Client: The target is a DUF4912 domain-containing protein from Cerasicoccus, possibly a single domain of it: MSSSQSRVDSGVQSDPDTLRRIAKVIDHEDFAIDLASEPHLMLLPVAPGRFHAHWVLDPITLNAGRHMMGVSVDALKLVLRAYVFAHDTQDYAQAQSSVDFPVDGLDNSGYFDLKDEPPFIGGVLGLINASGHFRPLLRGGFISLPQPAPPPPPVESQQNPP

The starting design is a 67-residue minibinder: HKTLVDLVKEVLEYIPFKEYKDDKKLLEMSKKVEEINREYLGKFLKEKRGVSPKKINELFDKLKKEL

Backbone model:
């Protein structure tokens, strides 16, 4: 599984495969949008109870958040907080619960599993201290997750003797 | 750093279309997952970059041809 790492700096490599890749990007210029241009948090559904998150957190924002919490760096943890909702909403106050996933601030993505397969989630990347105080850094918005198929009806109850 | 093209390729890779091709319910779930991802990425790029959601759908369509 080869990563298509972007080598966007001034053409350090000029081999023919690199030139062909550049020509393909030019053909799709409208789609070569660099996601790292702004800080963000993006949540994407994968399966019932499973989502993908992609984020860019700049070190200045992270260090400013650590400073505002007034504790040593070793006592702070970066987490992705997933808020769980029973209904489609844009209001974190409607959350039924939340789950914190530890993340590395130098990573850009991850896959995360939720126990209950909720229909709607929202995400916030933030710092948490040992007391449980949470400081948000990036908000990812709200998405729906796929729901498992309903259980099939019992076969005995649907079988009628002809 | 990921481009939009890279992210859409990853989305299409984690939806198990090939694993579910012989199960209608699971294939339908996979298509719904793709639809939700198209909608969310469209909203995200419209809000962040002013990009039309039509461009996201065109990108998904082009990359699915490569699969």
């Amino acid at each position: 599984m080869s990563s298509s790492q972007s080598r966007v700096d001034s053409g350090v490599q000029s081999d023919p495969d690199t030139l062909r890749r550049i020509a393909k990007v030019i053909d799709h210029e409208d789609f070569a949008i660099d996601l790292a241009s702004e800080p963000h948090l993006m949540l994407l559904p994968v399966a019932p109870g499973r989502f993908h998150a992609h984020w860019v957190l700049d070190p200045i924002t992270l260090n400013a958040g650590r400073h505002m919490m007034g504790v040593s760096v070793d006592a702070l943890k970066l987490v992705l907080r997933a808020y769980v909702f029973a209904h489609d909403t844009q209001d974190y106050a409607q959350a039924q619960s939340s789950v914190d996933f530890p993340v590395d601030g130098l990573d850009n993505s991850g896959y995360f599993d939720l126990k209950d397969e909720p229909p709607f989630i929202g995400g916030v990347l933030g710092l948490i201290n040992a007391s449980g105080h949470f400081r948000p850094l990036l908000r990812g918005g709200f998405i729906s997750l796929p729901q498992p198929a309903p259980p099939p009806p019992p076969v005995e109850s649907q079988q009628n003797p002809p | 750093h990921k481009t939009l093209v890279d992210l859409v390729k990853e989305v299409l890779e984690y939806i198990p279309f090939k694993e579910y091709k012989d199960d209608k319910k699971l294939l339908e779930m996979s298509k719904k997952v793709e639809e939700i991802n198209r909608e969310y990425l469209g909203k995200f790029l419209k809000e962040k970059r002013g990009v039309s959601p039509k461009k996201i759908n065109e990108l998904f369509d082009k990359l699915k041809k490569e699969l």

Where does it sit?

Consultant: Its three helices meet target strands bearing Met42, Leu44, Pro45, Val46 and Tyr111, along with the stretch from Phe31 to Leu35 and a loop around Pro146. Every structure and binding outcome here is computed, with nothing measured.

Client: The first mutant changes valine 33 to threonine. The valine, in the binder's second helix, rests on target Val46 and Pro146.

Consultant: It is expected to be a much stronger binder and becomes the incumbent, the design to build on. Thr33 keeps both contacts and adds target Pro45. Its valine-like shape probably preserves the fit, while its hydroxyl may suit the nearby backbone.

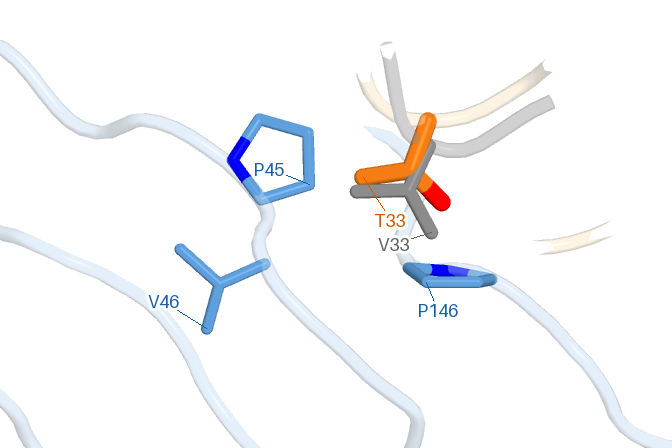
Valine 33 to threonine, with the old side chain gray, the new one orange, and target Pro45, Val46 and Pro146 blue. The close-ups each come from a single predicted structure, whose polar contacts are dashed; the text goes by what most predictions agree on, which may be fewer bonds.

Client: What about isoleucine 15 to alanine with glutamate 58 to methionine? The loop isoleucine touches target Val46, and the third-helix glutamate touches target Phe31.

Consultant: That mutant is far inferior by the score. Neither new residue holds a steady target contact, and either loss could be responsible.

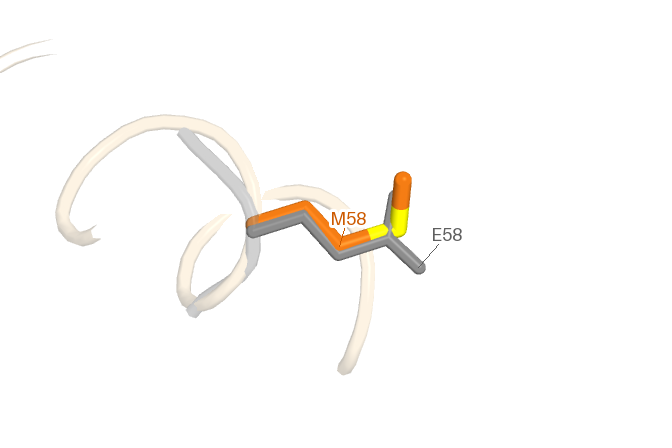
Glutamate 58 to methionine, with the old binder laid onto the new pose and no target residue close enough to draw.

Client: Next are glutamate 10 to aspartate and isoleucine 36 to phenylalanine. The originals lie against target Tyr111 and Pro45, respectively.

Consultant: Superior by the score, this becomes the incumbent. The backbone of Asp10 hydrogen-bonds to target Tyr111, while Phe36 spans target Pro45 and Ile143. The larger ring plausibly covers more nonpolar surface, though neither replacement can be credited alone.

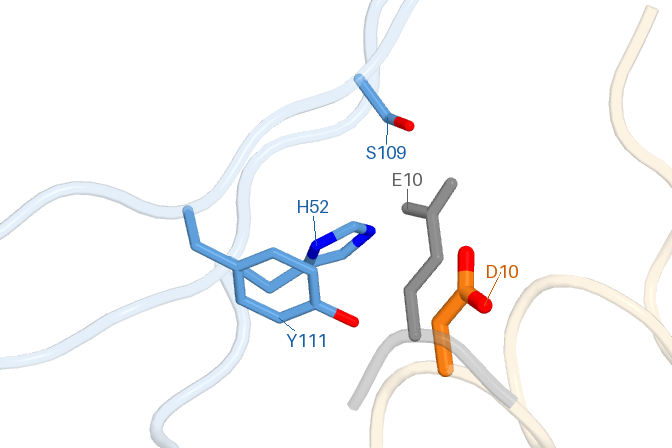
Glutamate 10 to aspartate beside target His52, Ser109 and Tyr111.

Client: And lysine 25 to glutamate with tyrosine 40 to valine, both in the second helix? The lysine has no steady target contact; the tyrosine covers target Met42 and Leu44.

Consultant: A much weaker binder is expected. The mutant cannot be placed reliably on the target, so contacts cannot distinguish the effect of the charge reversal from that of the smaller side chain.

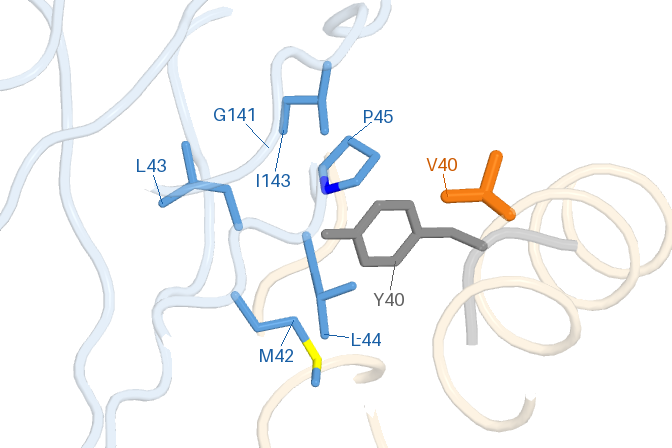
Tyrosine 40 to valine, overlaid on the incumbent's pose near target Met42, Leu44 and Ile143.

Client: Suppose we change tyrosine 14 to histidine and asparagine 37 to valine. The tyrosine meets target Val46 and Tyr111, and the asparagine hydrogen-bonds to the backbone of target Pro45.

Consultant: By the score, the pair is far inferior, and its placement is uncertain. Valine's side chain cannot make that hydrogen bond, which may contribute, but the histidine could matter too.

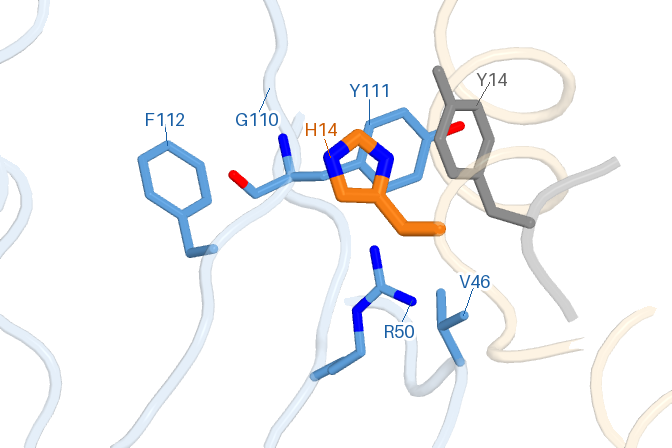
Tyrosine 14 to histidine, overlaid on the incumbent's pose near target Val46, Arg50 and Tyr111.

Client: How about lysine 9 to glutamine and lysine 65 to methionine? These sit in the first and third helices, without steady target contacts.

Consultant: This mutant is expected to be a far weaker binder. No dependable arrangement emerges, and the contacts do not explain why.

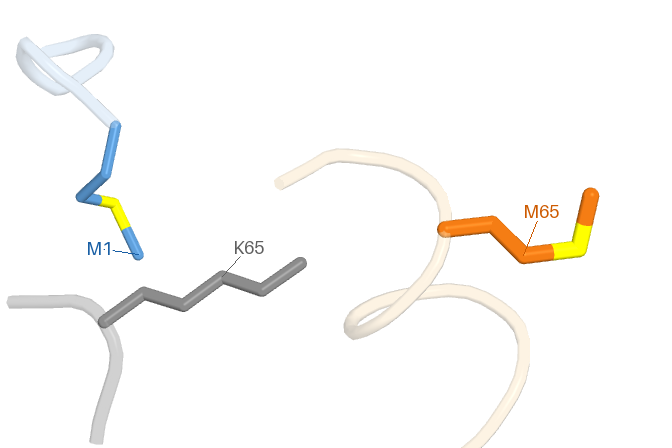
Lysine 65 to methionine, overlaid on the incumbent's pose near target Met1.

Client: Then leucine 7 to histidine with valine 51 to methionine? The first-helix leucine lies on target Leu35 and Leu44, the loop valine on target Ile33.

Consultant: The result is far inferior by the score, with no trustworthy complex. A polar ring may fit poorly between the target's leucines, or the longer methionine may crowd its site.

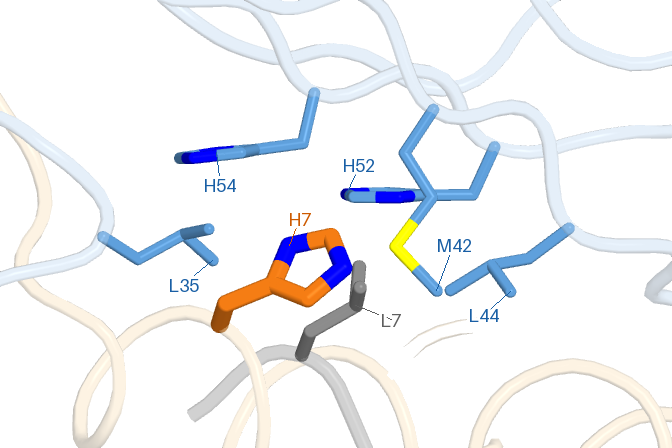
Leucine 7 to histidine among target Leu35, Met42 and Leu44.

Client: Take lysine 2 to leucine alone. This lysine pairs backbones with target Leu35, leans on that residue and target His54, and hydrogen-bonds to target Ser109.

Consultant: It is expected to be a weaker binder. Leu2 retains the backbone pairing and the target His54 contact, but loses the packing on Leu35 and the bond to Ser109. Lysine's reach and polar tip appear useful.

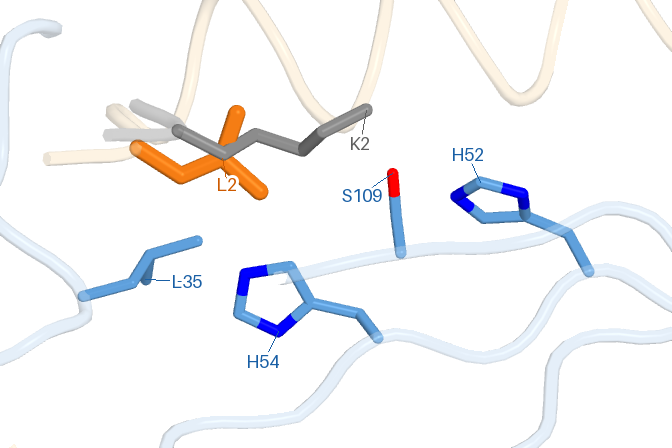
Lysine 2 to leucine near target Leu35, His54 and Ser109.

Client: What of leucine 4 to asparagine and valine 5 to alanine, early in the first helix? The leucine contacts target Ile33 through both packing and a backbone hydrogen bond; the valine touches target Phe31.

Consultant: Together they are far inferior by the score, and the binder's position is unresolved. Both remove nonpolar surface, probably needed against these oily target residues.

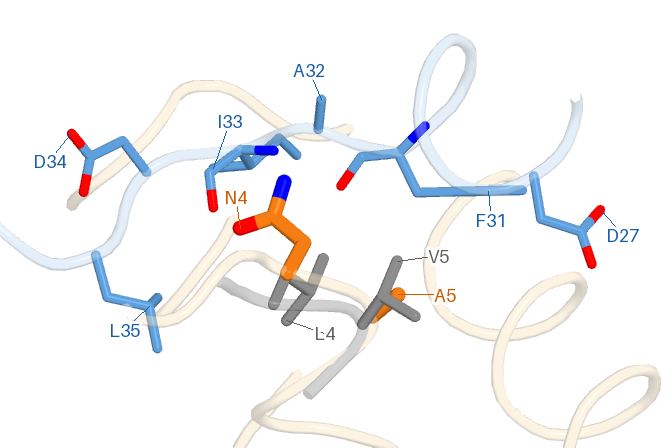
Leucine 4 to asparagine and valine 5 to alanine, overlaid on the incumbent's pose near target Phe31, Ile33 and Leu35.

Client: Now lysine 2 to isoleucine with tyrosine 14 to phenylalanine. The lysine engages target Leu35, His54 and Ser109, and the tyrosine target Val46 and Tyr111.

Consultant: The expectation is a much weaker binder. Ile2 keeps the backbone pairing and touches target His54 and Asn108, but loses the Ser109 bond. Phe14 retains only target Tyr111. This fits a preference for lysine at position 2, although the effects are not separated.

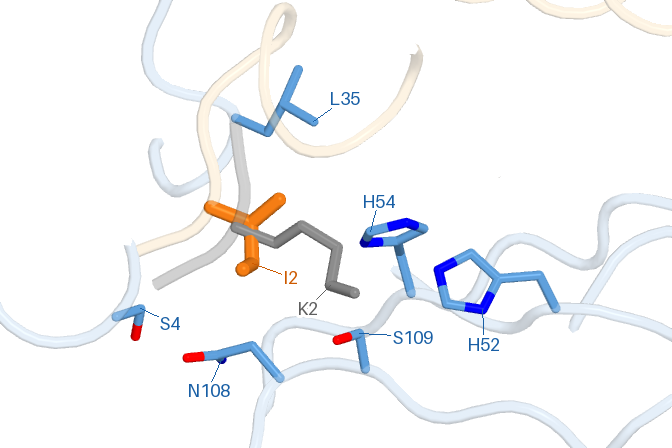
Lysine 2 to isoleucine near target Leu35, His54, Asn108 and Ser109.

Client: And serine 30 to alanine? That second-helix serine makes no steady target contact.

Consultant: It is about level by the score, so the incumbent stays. Alanine makes no steady contact either, suggesting that either small residue serves.

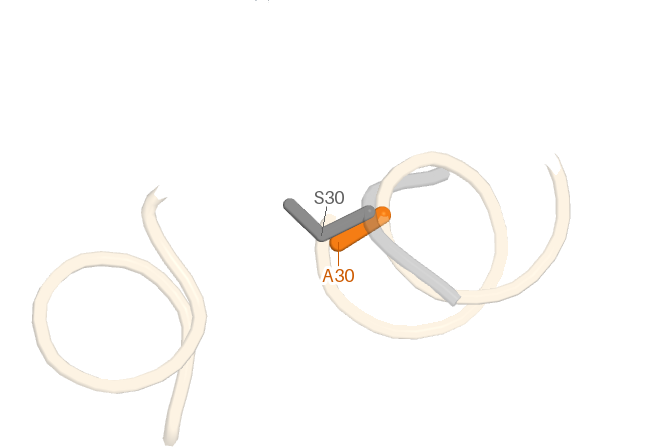
Serine 30 to alanine, with no target residue close enough to draw.

Client: Consider leucine 7 to arginine and leucine 45 to arginine. The first sits on target Leu35 and Leu44; the second only grazes target Ile33 and Leu35.

Consultant: That is far inferior by the score, without a reliable docking position. Bulky charged groups are probably costly against this hydrophobic patch.

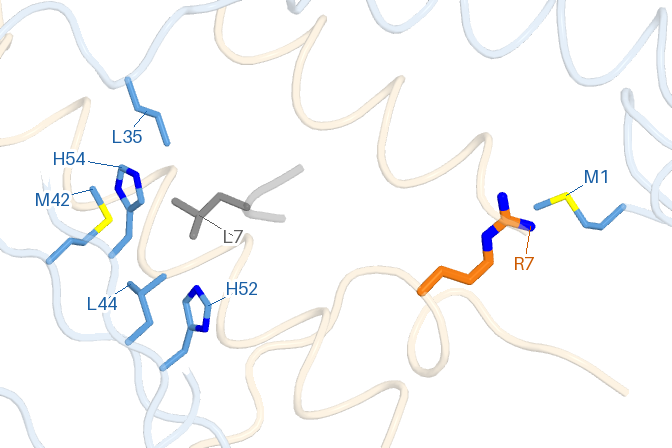
Leucine 7 to arginine, overlaid on the incumbent's pose near target Leu35, Met42 and Leu44.

Client: What happens with leucine 41 to glutamate and lysine 62 to methionine? The second-helix leucine presses on target Met42 and Leu44, while the lysine just brushes target Phe31.

Consultant: A far weaker binder is expected, and the complex is uncertain. Burying a carboxylate against nonpolar side chains is a likely cause, though not an isolated one.

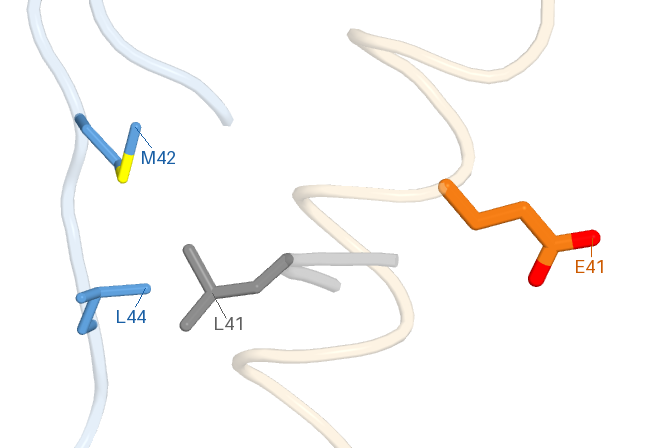
Leucine 41 to glutamate, overlaid on the incumbent's pose near target Met42 and Leu44.

Client: Next, asparagine 37 to isoleucine with lysine 65 to valine. Only the asparagine has a steady contact, its hydrogen bond to the backbone of target Pro45.

Consultant: This mutant is far inferior by the score and has no convincing placement. Losing the amide may leave the target backbone without a partner, but the other replacement could contribute.

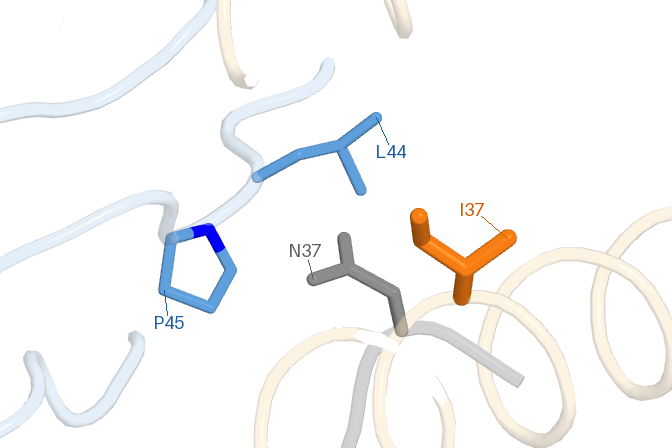
Asparagine 37 to isoleucine, overlaid on the incumbent's pose near target Leu44 and Pro45.

Client: How does tyrosine 20 to arginine fare? This loop tyrosine hardly reaches target Pro48.

Consultant: It is expected to be a much weaker binder. Arg20 has no steady target contact, and so small a loss does not explain the result. Perhaps the ring supports the binder's own fold.

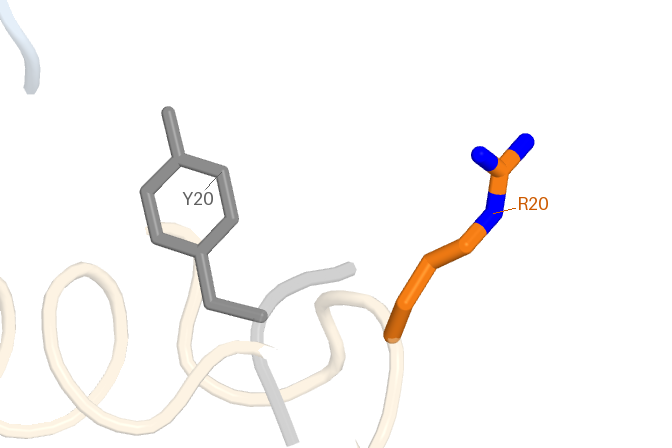
Tyrosine 20 to arginine, with the old binder laid onto the new pose and no target residue close enough to draw.

Client: And aspartate 10 to isoleucine? The aspartate's backbone hydrogen-bonds to target Tyr111.

Consultant: By the score, it is far inferior. Ile10 rests on target His52 and Tyr111 without that bond, and binder Val11, Ile15 and Pro16 lose their target contacts. The branched side chain may shift this whole stretch.

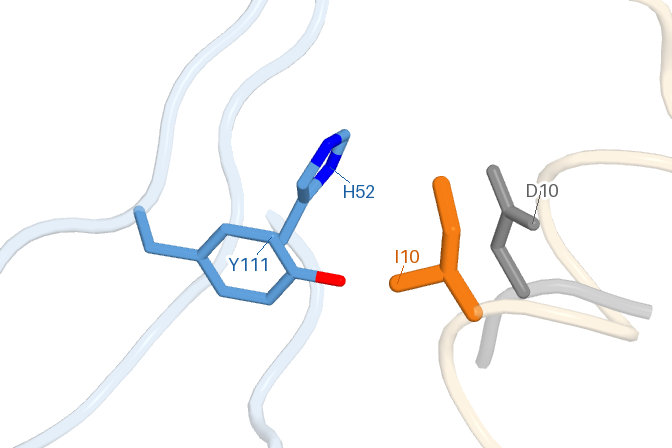
Aspartate 10 to isoleucine beside target His52 and Tyr111.

Client: What about leucine 4 to aspartate with leucine 45 to valine? The first lies against target Ile33 and pairs with its backbone; the second skims target Ile33 and Leu35.

Consultant: The pair is expected to give a much weaker binder, with no dependable fit. As with asparagine, a polar side chain at position 4 probably suits target Ile33 poorly, though neither appears alone.

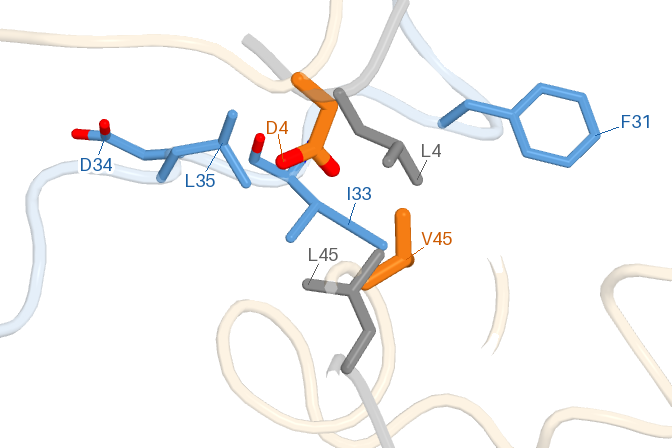
Leucine 4 to aspartate and leucine 45 to valine, overlaid on the incumbent's pose near target Phe31, Ile33 and Leu35.

Client: Take tyrosine 14 to glycine with tyrosine 40 to valine. The first ring contacts target Val46 and Tyr111, the second target Met42 and Leu44.

Consultant: This mutant is superior by the score and becomes the incumbent. Gly14 only grazes the old partners, Val40 keeps target Leu44, and binder Lys2 gains a hydrogen bond to target His52. Less bulk may let the helices settle differently. Since Val40 also appears in the far inferior mutant with Glu25, its accompanying replacement seems to matter.

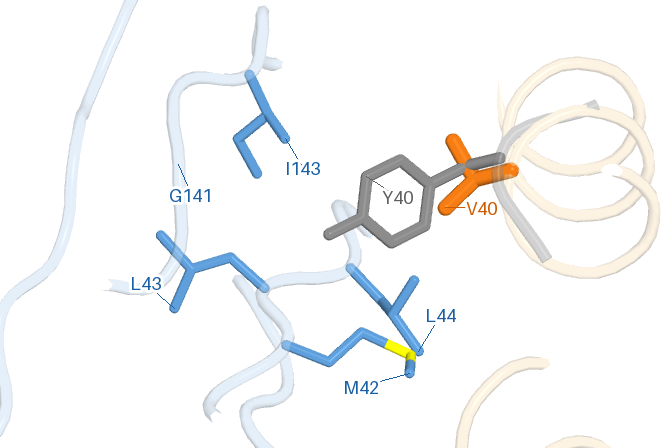
Tyrosine 40 to valine near target Met42, Leu44 and Ile143.

Client: Which design ranks highest overall?

Consultant: That incumbent, which carries Asp10, Gly14, Thr33, Phe36 and Val40. Its modelled interface is confident, and it is expected to be a much stronger binder than the start. Its sequence is: HKTLVDLVKDVLEGIPFKEYKDDKKLLEMSKKTEEFNREVLGKFLKEKRGVSPKKINELFDKLKKEL

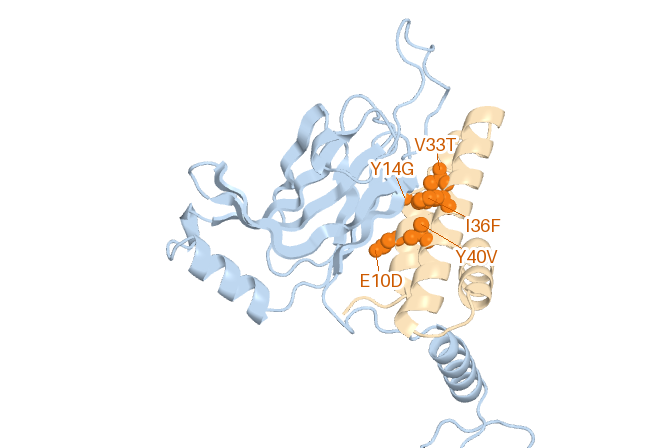
The final complex, with the target pale blue, the binder pale orange and side chains that differ from the start as orange spheres.

Client: So what does this target want from a binder?

Consultant: The predictions favor nonpolar side chains along its hydrophobic surface: binder Leu4 and Val5 against target Ile33 and Phe31, binder Leu7 and Leu41 on target Leu44, and binder Phe36 over target Pro45 and Ile143.

They also favor well-placed polar residues. Single replacements support binder Lys2 reaching target Ser109, Thr33 beside target Pro45, and Asp10 over isoleucine beside target Tyr111. The case for Asn37 bonding to the target backbone, like that for the nonpolar positions, rests on paired replacements. Binder positions 14 and 40 can be small when changed together.

The predictions argue against putting polar or charged groups on the hydrophobic patch, removing those hydrogen bonds, or assuming that a residue with little contact, such as binder Tyr20, is free to change.